# Mutating a minibinder against an Actinomycetes DUF4440 protein

The target was a DUF4440 domain-containing protein from Actinomycetes.

Target sequence: MRENDEVGQVLELERQLQRAETRRDRSRLVALLADDFVEIGASGVVWTKQSILELLGGESTADGIIEVHDLSGRILDVGVVLVQWTSRRSGRRARRSSIWRRTSDGWELVHHQGTPVVDGPPDRTG

Starting binder: SRRVDLSPASREPIRTYPALQAALHGPPEEGVEAALAEPTVASLERLLARVDDDEMRSYLRALIARGR

In silico complex, binder last:
Amino acid sequence: MRENDEVGQVLELERQLQRAETRRDRSRLVALLADDFVEIGASGVVWTKQSILELLGGESTADGIIEVHDLSGRILDVGVVLVQWTSRRSGRRARRSSIWRRTSDGWELVHHQGTPVVDGPPDRTG
Amino acid sequence: SRRVDLSPASREPIRTYPALQAALHGPPEEGVEAALAEPTVASLERLLARVDDDEMRSYLRALIARGR
């Protein structure tokens, strides 16, 4: 079985998607996103491949870098990898899941979903 | 206020944003439907003023920029 090799490849692709150089590279994004790609944002918004490309082209990166924590992956089926990680940016965390599907040339991202983590300190009224 | 041309695909993220409906409140708020029916810089700026999600704010700003 080649699951370790495939998981490693997919984890590297997930990390690449968080890098500014990849997010600025429209042709790279078009190659990595499946045509049926859907993202469910932490706010509940549904993004498609077309609308995510419009979002990323619109200069949304003012808030600092996206830290990738606890990145892991596992094979769900032949040619299907689930990736999970925790993002941190500007003090906000979200748990993330991605589904990658093998293609003839590599892998494509089919689904991404973020769930915000509420990290508030204990309530202090004074 | 200048018109902003929105394709059906460009309208859909706004339609799926649940908090925008809640953030606009009430029977006087026709803002989402009105903004999507005849989008202008002014109408999209009114939506932007009620949004606190980083991605939706960036998206609305990008759409507004198309109208300028």

All structures and binding outcomes here were predicted from models of the complex, not measured.

## Design 1: Pro13→Asp, Tyr17→Leu, Tyr59→Ser

Were the binder to adopt Pro13→Asp, Tyr17→Leu and Tyr59→Ser, it was expected to hold the target more weakly. Originally, Pro13 had rested against the target's Trp47 and Ser51, and Tyr17 against its Ser43 and Val45. Binder Tyr59 had covered target Trp47, Glu54 and Leu55, hydrogen bonding to the glutamate. Serine probably could not span that patch, but the variant gave no reliable pose to check. The starting binder remained the running best.

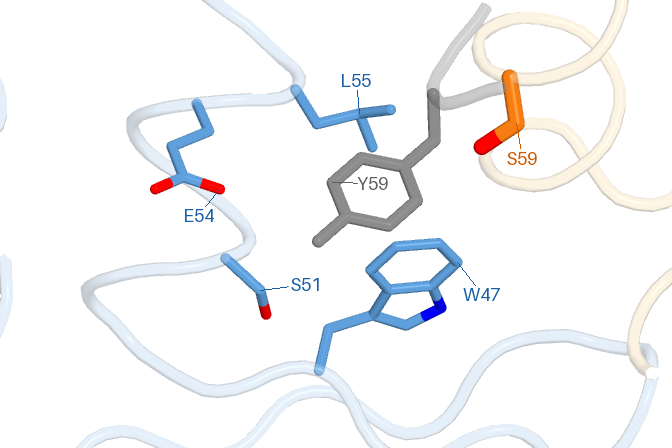
Tyr59→Ser, with the old side chain gray, the new one orange, and target Trp47, Ser51, Glu54 and Leu55 blue. Throughout, dashed lines are the polar contacts of just the one model drawn; the text follows the consensus of the predictions, so the two can differ.

## Design 2: Pro13→Phe, Asp53→His, Met56→Tyr

All told, the Pro13→Phe, Asp53→His, Met56→Tyr variant was predicted to bind more weakly. The original residues had touched target Trp47 and Ser51, Ser43, and Val45, respectively. Bulky rings may have crowded these spots, though the new complex was too uncertain to tell.

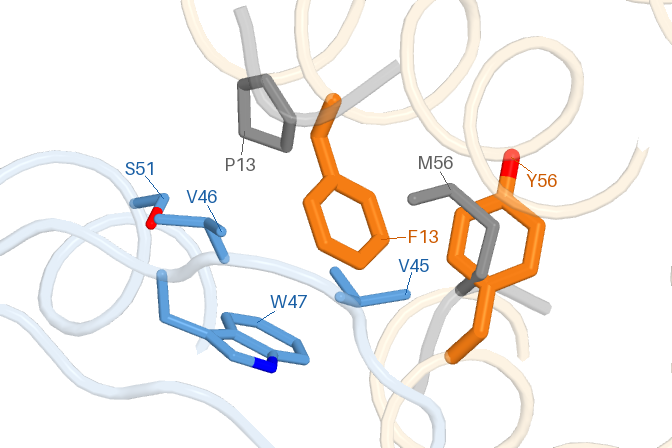
Pro13→Phe and Met56→Tyr beside target Val45, Val46, Trp47 and Ser51.

## Design 3: Pro18→Phe, Ala19→Arg, Ala49→Pro

Pro18→Phe, Ala19→Arg and Ala49→Pro greatly strengthened predicted binding, and all three were carried forward as the running best. Pro18 had touched target Gly44, yet none of the new residues made a lasting contact.

Instead, the binder shifted. Its Leu20 now met target Gly44, its Asp52 formed a salt bridge with target Arg92, and its Glu55 hydrogen bonded to target Trp47. Binder Ser10 and Thr16 lost their hydrogen bonds to the target, and Pro13 left target Ser51. Proline constrains the backbone, so removing one from helix 1 and adding one to helix 3 may have reseated the helices, though no single mutation could be credited.

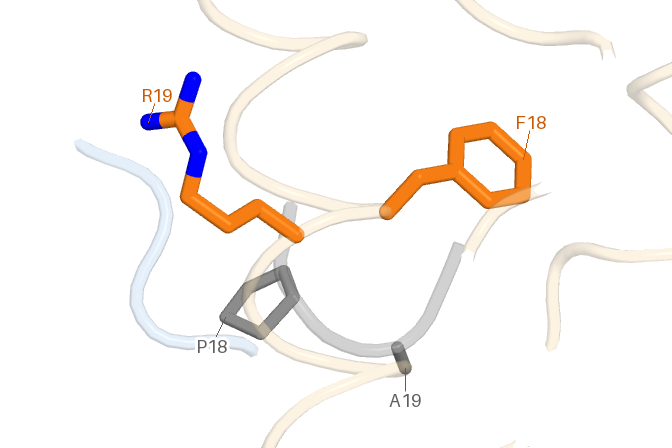
Pro18→Phe and Ala19→Arg, with the old binder overlaid on the new pose and no target residue near enough to draw.

## Design 4: Tyr17→Phe, Leu20→Ala, Ala62→Pro

According to the prediction, the Tyr17→Phe, Leu20→Ala, Ala62→Pro variant bound far worse than the running best. Phe17 kept target Ser43 but lost Val45, while binder position 20 moved from target Gly44 to Ser43, and position 62 from target Glu54 to Gly58. The shifted binder gained other salt bridges but lost the links from its Asp52 to target Arg92 and its Glu55 to target Trp47. A proline within helix 4 may have distorted it.

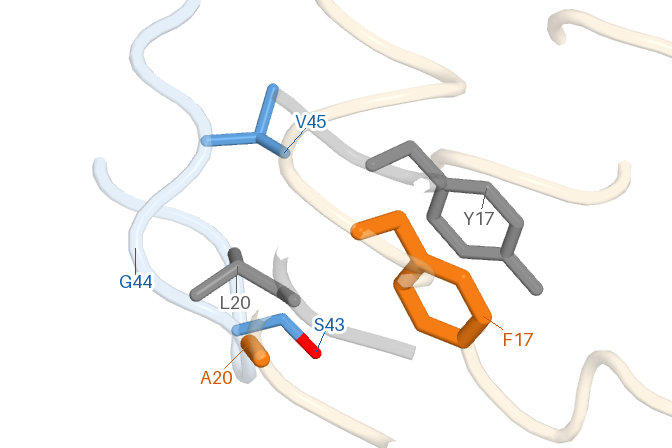
Tyr17→Phe and Leu20→Ala beside target Ser43, Gly44 and Val45.

## Design 5: Tyr17→Glu, Ala62→Gln

For predicted binding, Tyr17→Glu with Ala62→Gln was very harmful. Glu17 only grazed target Ser43, plausibly because a charged side chain was a poor substitute for a ring against target Val45. Binder Gln62 hydrogen bonded to the backbone of target Leu55, but the pose moved and binder Leu20 came off target Gly44.

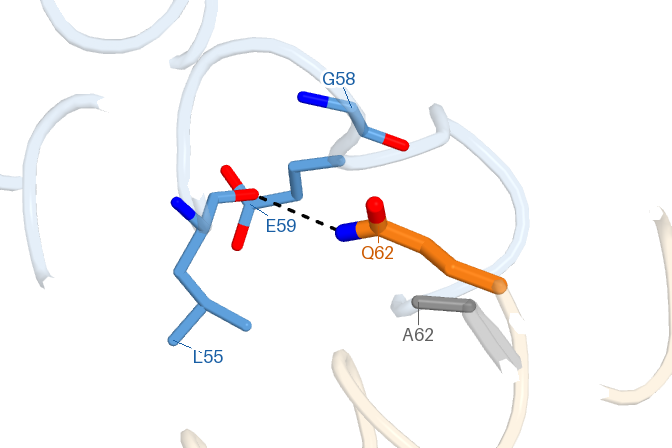
Ala62→Gln near target Leu55, Gly58 and Glu59, with the old binder overlaid on the new pose.

## Design 6: Ser58→Asp, Leu60→Ile

With Ser58→Asp and Leu60→Ile adopted, the target was expected to be held far more weakly. Ser58, in helix 4, had nestled against target Leu55 and Glu59. Aspartate kept the leucine contact but sat near target Asp63, suggesting charge repulsion. Binder position 60 had no stable target contact either way, although isoleucine could have altered the binder's own packing.

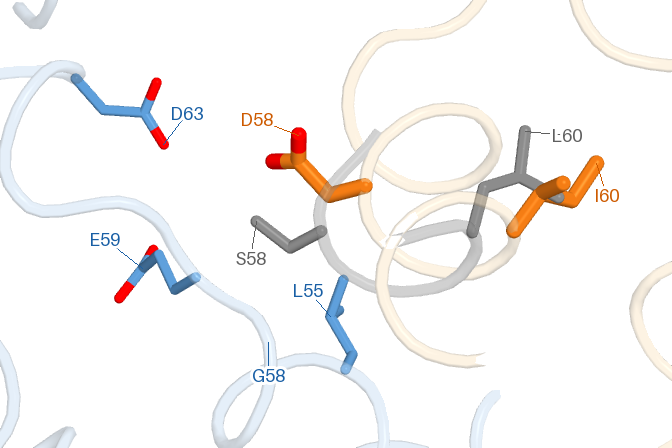
Ser58→Asp and Leu60→Ile with target Leu55, Gly58, Glu59 and Asp63.

## Design 7: Arg61→His, Ala62→Val

Overall, the Arg61→His, Ala62→Val variant bound much more weakly in the model. Arg61 had formed a salt bridge with target Asp63 and a hydrogen bond to the backbone of target Gly58. Histidine, shorter and mostly neutral, made neither, a likely contributor to the drop. Binder Val62 touched target Gly58 instead of Glu54, and hydrogen bonds gained by binder Ser10 and Tyr59 to that glutamate did not compensate.

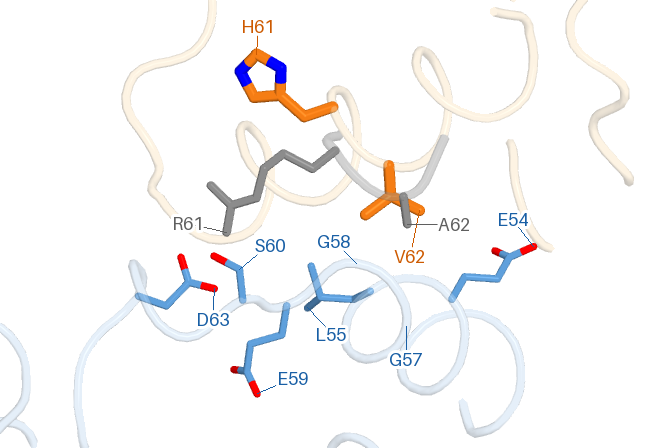
Arg61→His and Ala62→Val near target Glu54, Gly58 and Asp63.

## Design 8: Asp53→Pro, Arg61→Ser

Asp53→Pro and Arg61→Ser sharply weakened computed binding. No dependable pose emerged, but serine presumably could not replace arginine's reach to target Asp63. Proline may also have strained the binder loop where Asp53 had touched target Ser43.

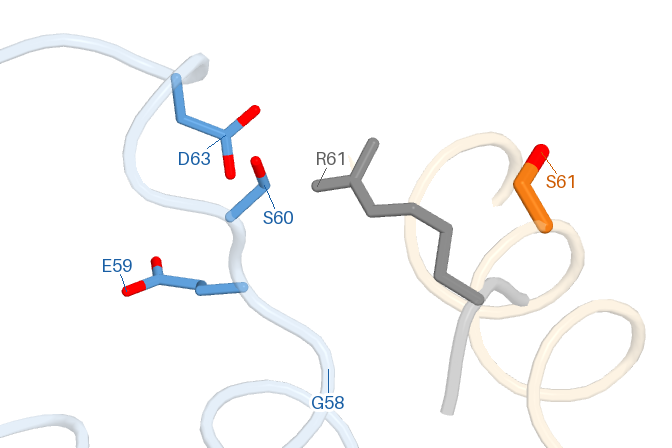
Arg61→Ser with target Gly58, Glu59, Ser60 and Asp63.

## Design 9: Glu55→Ala, Arg61→Lys

The prediction had the Glu55→Ala, Arg61→Lys variant binding far worse than the running best. Despite lying near the target's like-charged Glu39, binder Glu55 had hydrogen bonded to target Trp47 and leaned on both it and Leu55. Alanine's side chain cannot make that bond, while lysine keeps arginine's charge without its broad hydrogen-bonding head. Either could have mattered, and the pose was unresolved.

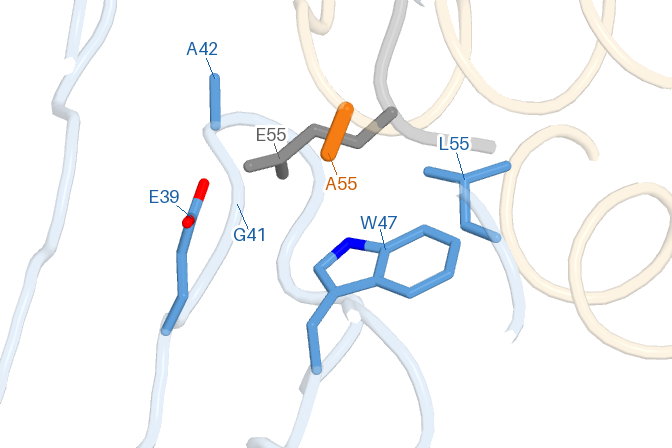
Glu55→Ala with target Glu39, Trp47 and Leu55.

## Design 10: Asp52→Pro, Asp53→Tyr, Glu55→Asn

For modelled binding, combining Asp52→Pro, Asp53→Tyr and Glu55→Asn was highly damaging. Pro52 still touched target Arg92 but could not form the salt bridge, and binder position 53 left target Ser43 for Asp63 and a backbone hydrogen bond to Arg92. Binder Asn55 turned the like-charge encounter with target Glu39 into a hydrogen bond but lost the bond to Trp47. The losses apparently outweighed that relief.

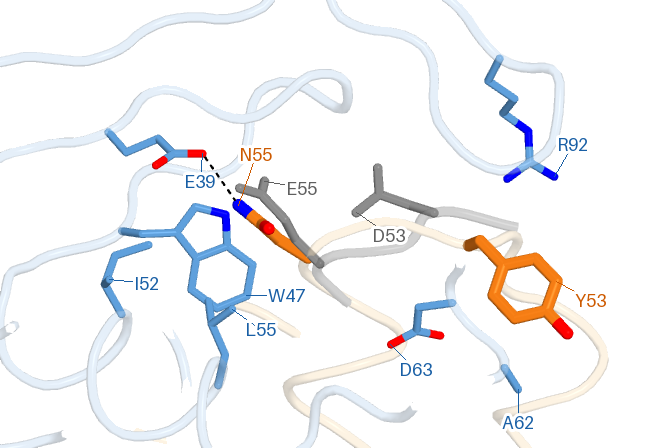
Glu55→Asn and Asp53→Tyr with target Glu39, Trp47, Asp63 and Arg92.

## Design 11: Asp53→Ser, Glu55→Pro

Were Asp53→Ser and Glu55→Pro adopted, the predicted grip on the target would be much looser. Ser53 only brushed target Ser43, and Pro55 lay against target Trp47 and Leu55 without the hydrogen bond. Farther along helix 4, binder Ala62 and Leu63 left target Glu54, suggesting that proline disturbed how the helix sat.

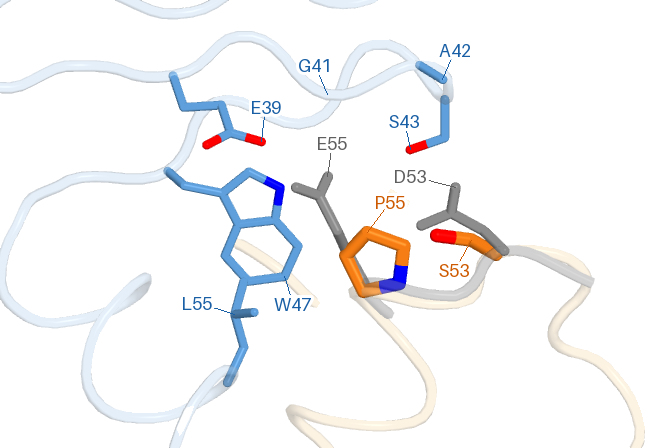
Glu55→Pro and Asp53→Ser with target Glu39, Ser43, Trp47 and Leu55.

## Design 12: Pro27→Glu, Ala42→Glu

All told, the Pro27→Glu, Ala42→Glu variant was predicted to bind more strongly, and it became the running best. Neither binder position, one in a loop and one in helix 3, had a persistent target contact before or after. The only new interaction put binder Arg57 near the like-charged target Arg92, so the contacts did not explain the gain.

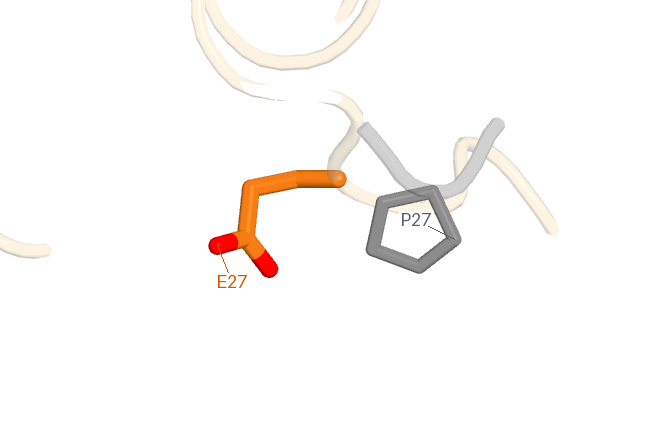
Pro27→Glu, with no target residue near enough to draw.

## Design 13: Tyr17→Ile, Arg61→Ser

Tyr17→Ile and Arg61→Ser greatly weakened predicted binding. They removed both the ring that had lain on target Ser43 and Val45 and the charge paired with target Asp63. Helices 1 and 4 may thus have loosened together, although the model could not place the variant reliably.

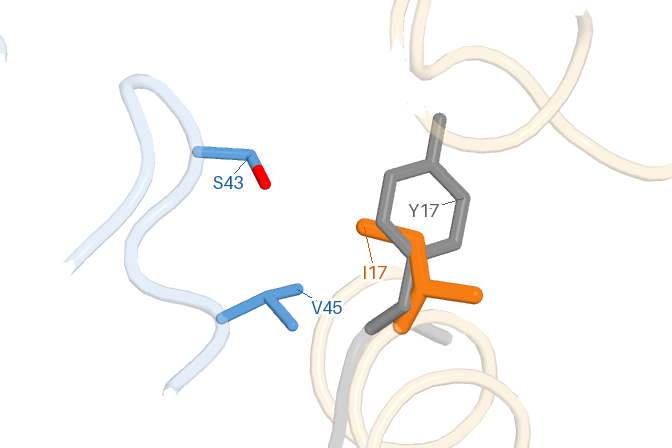
Tyr17→Ile beside target Ser43 and Val45.

## Design 14: Pro13→Phe, Arg61→Asn

According to the prediction, the Pro13→Phe, Arg61→Asn variant bound much worse than the running best. Its placement was uncertain, but neutral asparagine could not have kept the salt bridge to target Asp63. Phenylalanine may also have been too large for proline's spot on target Trp47.

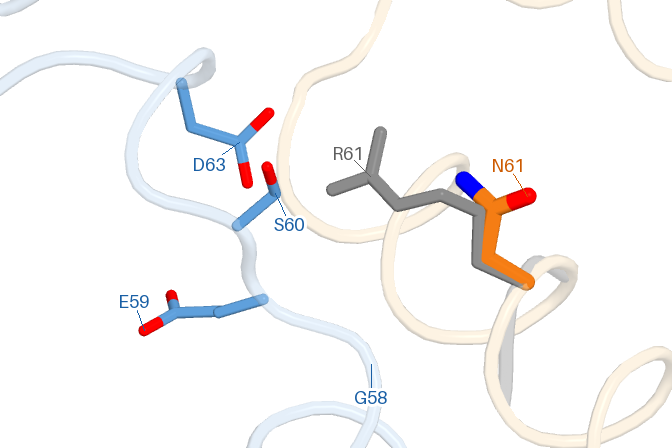
Arg61→Asn, overlaid on the earlier pose, with target Gly58, Glu59, Ser60 and Asp63.

## Design 15: Asp53→Arg, Glu55→Lys, Arg66→Tyr

For computed binding, the set Asp53→Arg, Glu55→Lys and Arg66→Tyr was very harmful. Tyrosine gave up Arg66's salt bridge to target Glu54, and lysine could not accept a hydrogen bond from target Trp47. Added positive charge might also have repelled target Arg92, but there was no trustworthy pose to confirm it.

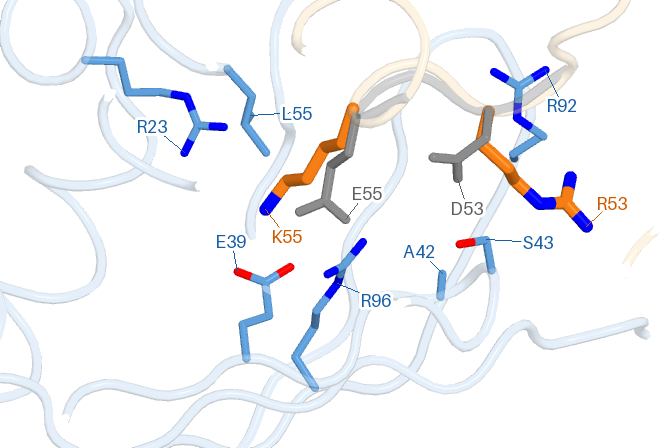
Glu55→Lys and Asp53→Arg, overlaid on the earlier pose, with target Glu39, Ser43, Arg92 and Arg96.

## Design 16: Glu55→Met, Ser58→Lys, Leu63→Thr

With Glu55→Met, Ser58→Lys and Leu63→Thr in place, the target was expected to be held far less tightly. All three altered the face of helix 4 that had met target Trp47, Glu54, Leu55, Gly58 and Glu59. Lysine's charge might suit the acidic surroundings, but perhaps its bulk did not. The model settled on no clear pose.

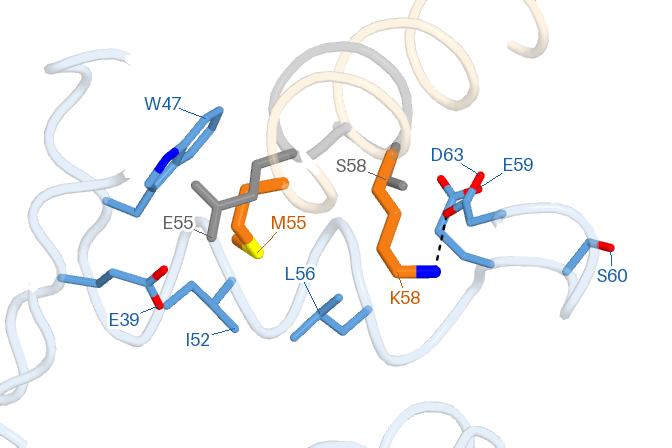
Glu55→Met and Ser58→Lys with target Glu39, Trp47, Glu59 and Asp63.

## Design 17: Leu20→Met, Glu55→Thr, Ser58→Val

Leu20→Met, Glu55→Thr and Ser58→Val severely weakened modelled binding. Met20 met target Ser43 instead of Gly44, and Val58 lost serine's contact with target Gly58. Binder Thr55 hydrogen bonded to target Glu39 rather than Trp47, as asparagine had. Binder Asp52 also lost its salt bridge to target Arg92, suggesting that the disturbance spread into the loop.

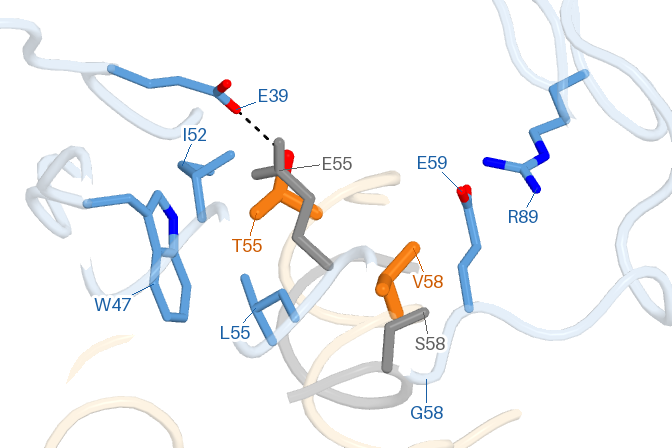
Glu55→Thr and Ser58→Val with target Glu39, Trp47, Leu55 and Glu59.

## What this target wants from a binder

Design 12 was the best overall, predicted to bind far better than the start through a confidently modelled interface. It carried Pro18→Phe, Ala19→Arg, Pro27→Glu, Ala42→Glu and Ala49→Pro, none of which steadily touched the target.

Final binder: SRRVDLSPASREPIRTYFRLQAALHGEPEEGVEAALAEPTVESLERLLPRVDDDEMRSYLRALIARGR

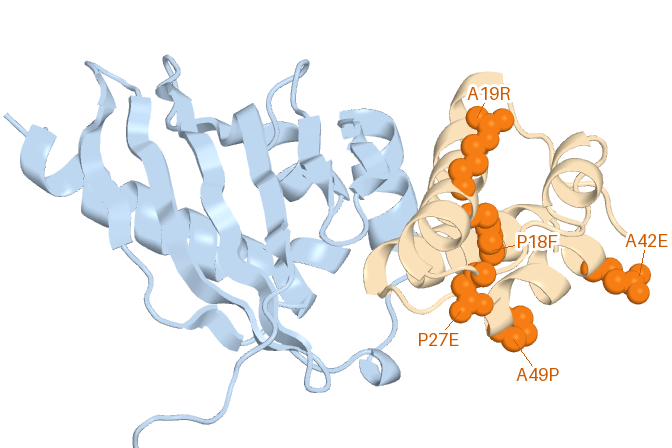
The final complex, with the target pale blue, the binder pale orange and the mutated side chains as orange spheres.

The predictions favored an interface carried mainly by binder helix 4. Its aromatic Tyr59 covered target Trp47 and Leu55, its Glu55 hydrogen bonded to that tryptophan, and its small Ser58 and Ala62 sat close against the target's helix. Complementary charges surrounded these: binder Arg61 and Arg66 for target Asp63 and Glu54, and binder Asp52 and Asp54 for target Arg92. On helix 1, compact Pro13, aromatic Tyr17 and aliphatic Leu20 covered the target's stretch from Ser43 to Trp47.

The predictions disfavored every design that replaced binder Tyr17, Asp53, Glu55 or Arg61, even conservatively. They also argued against proline in helix 4, larger residues at binder positions 58 and 62, and negative charge beside target Asp63. Because mutations always came in groups, each of these single-position preferences remained an inference.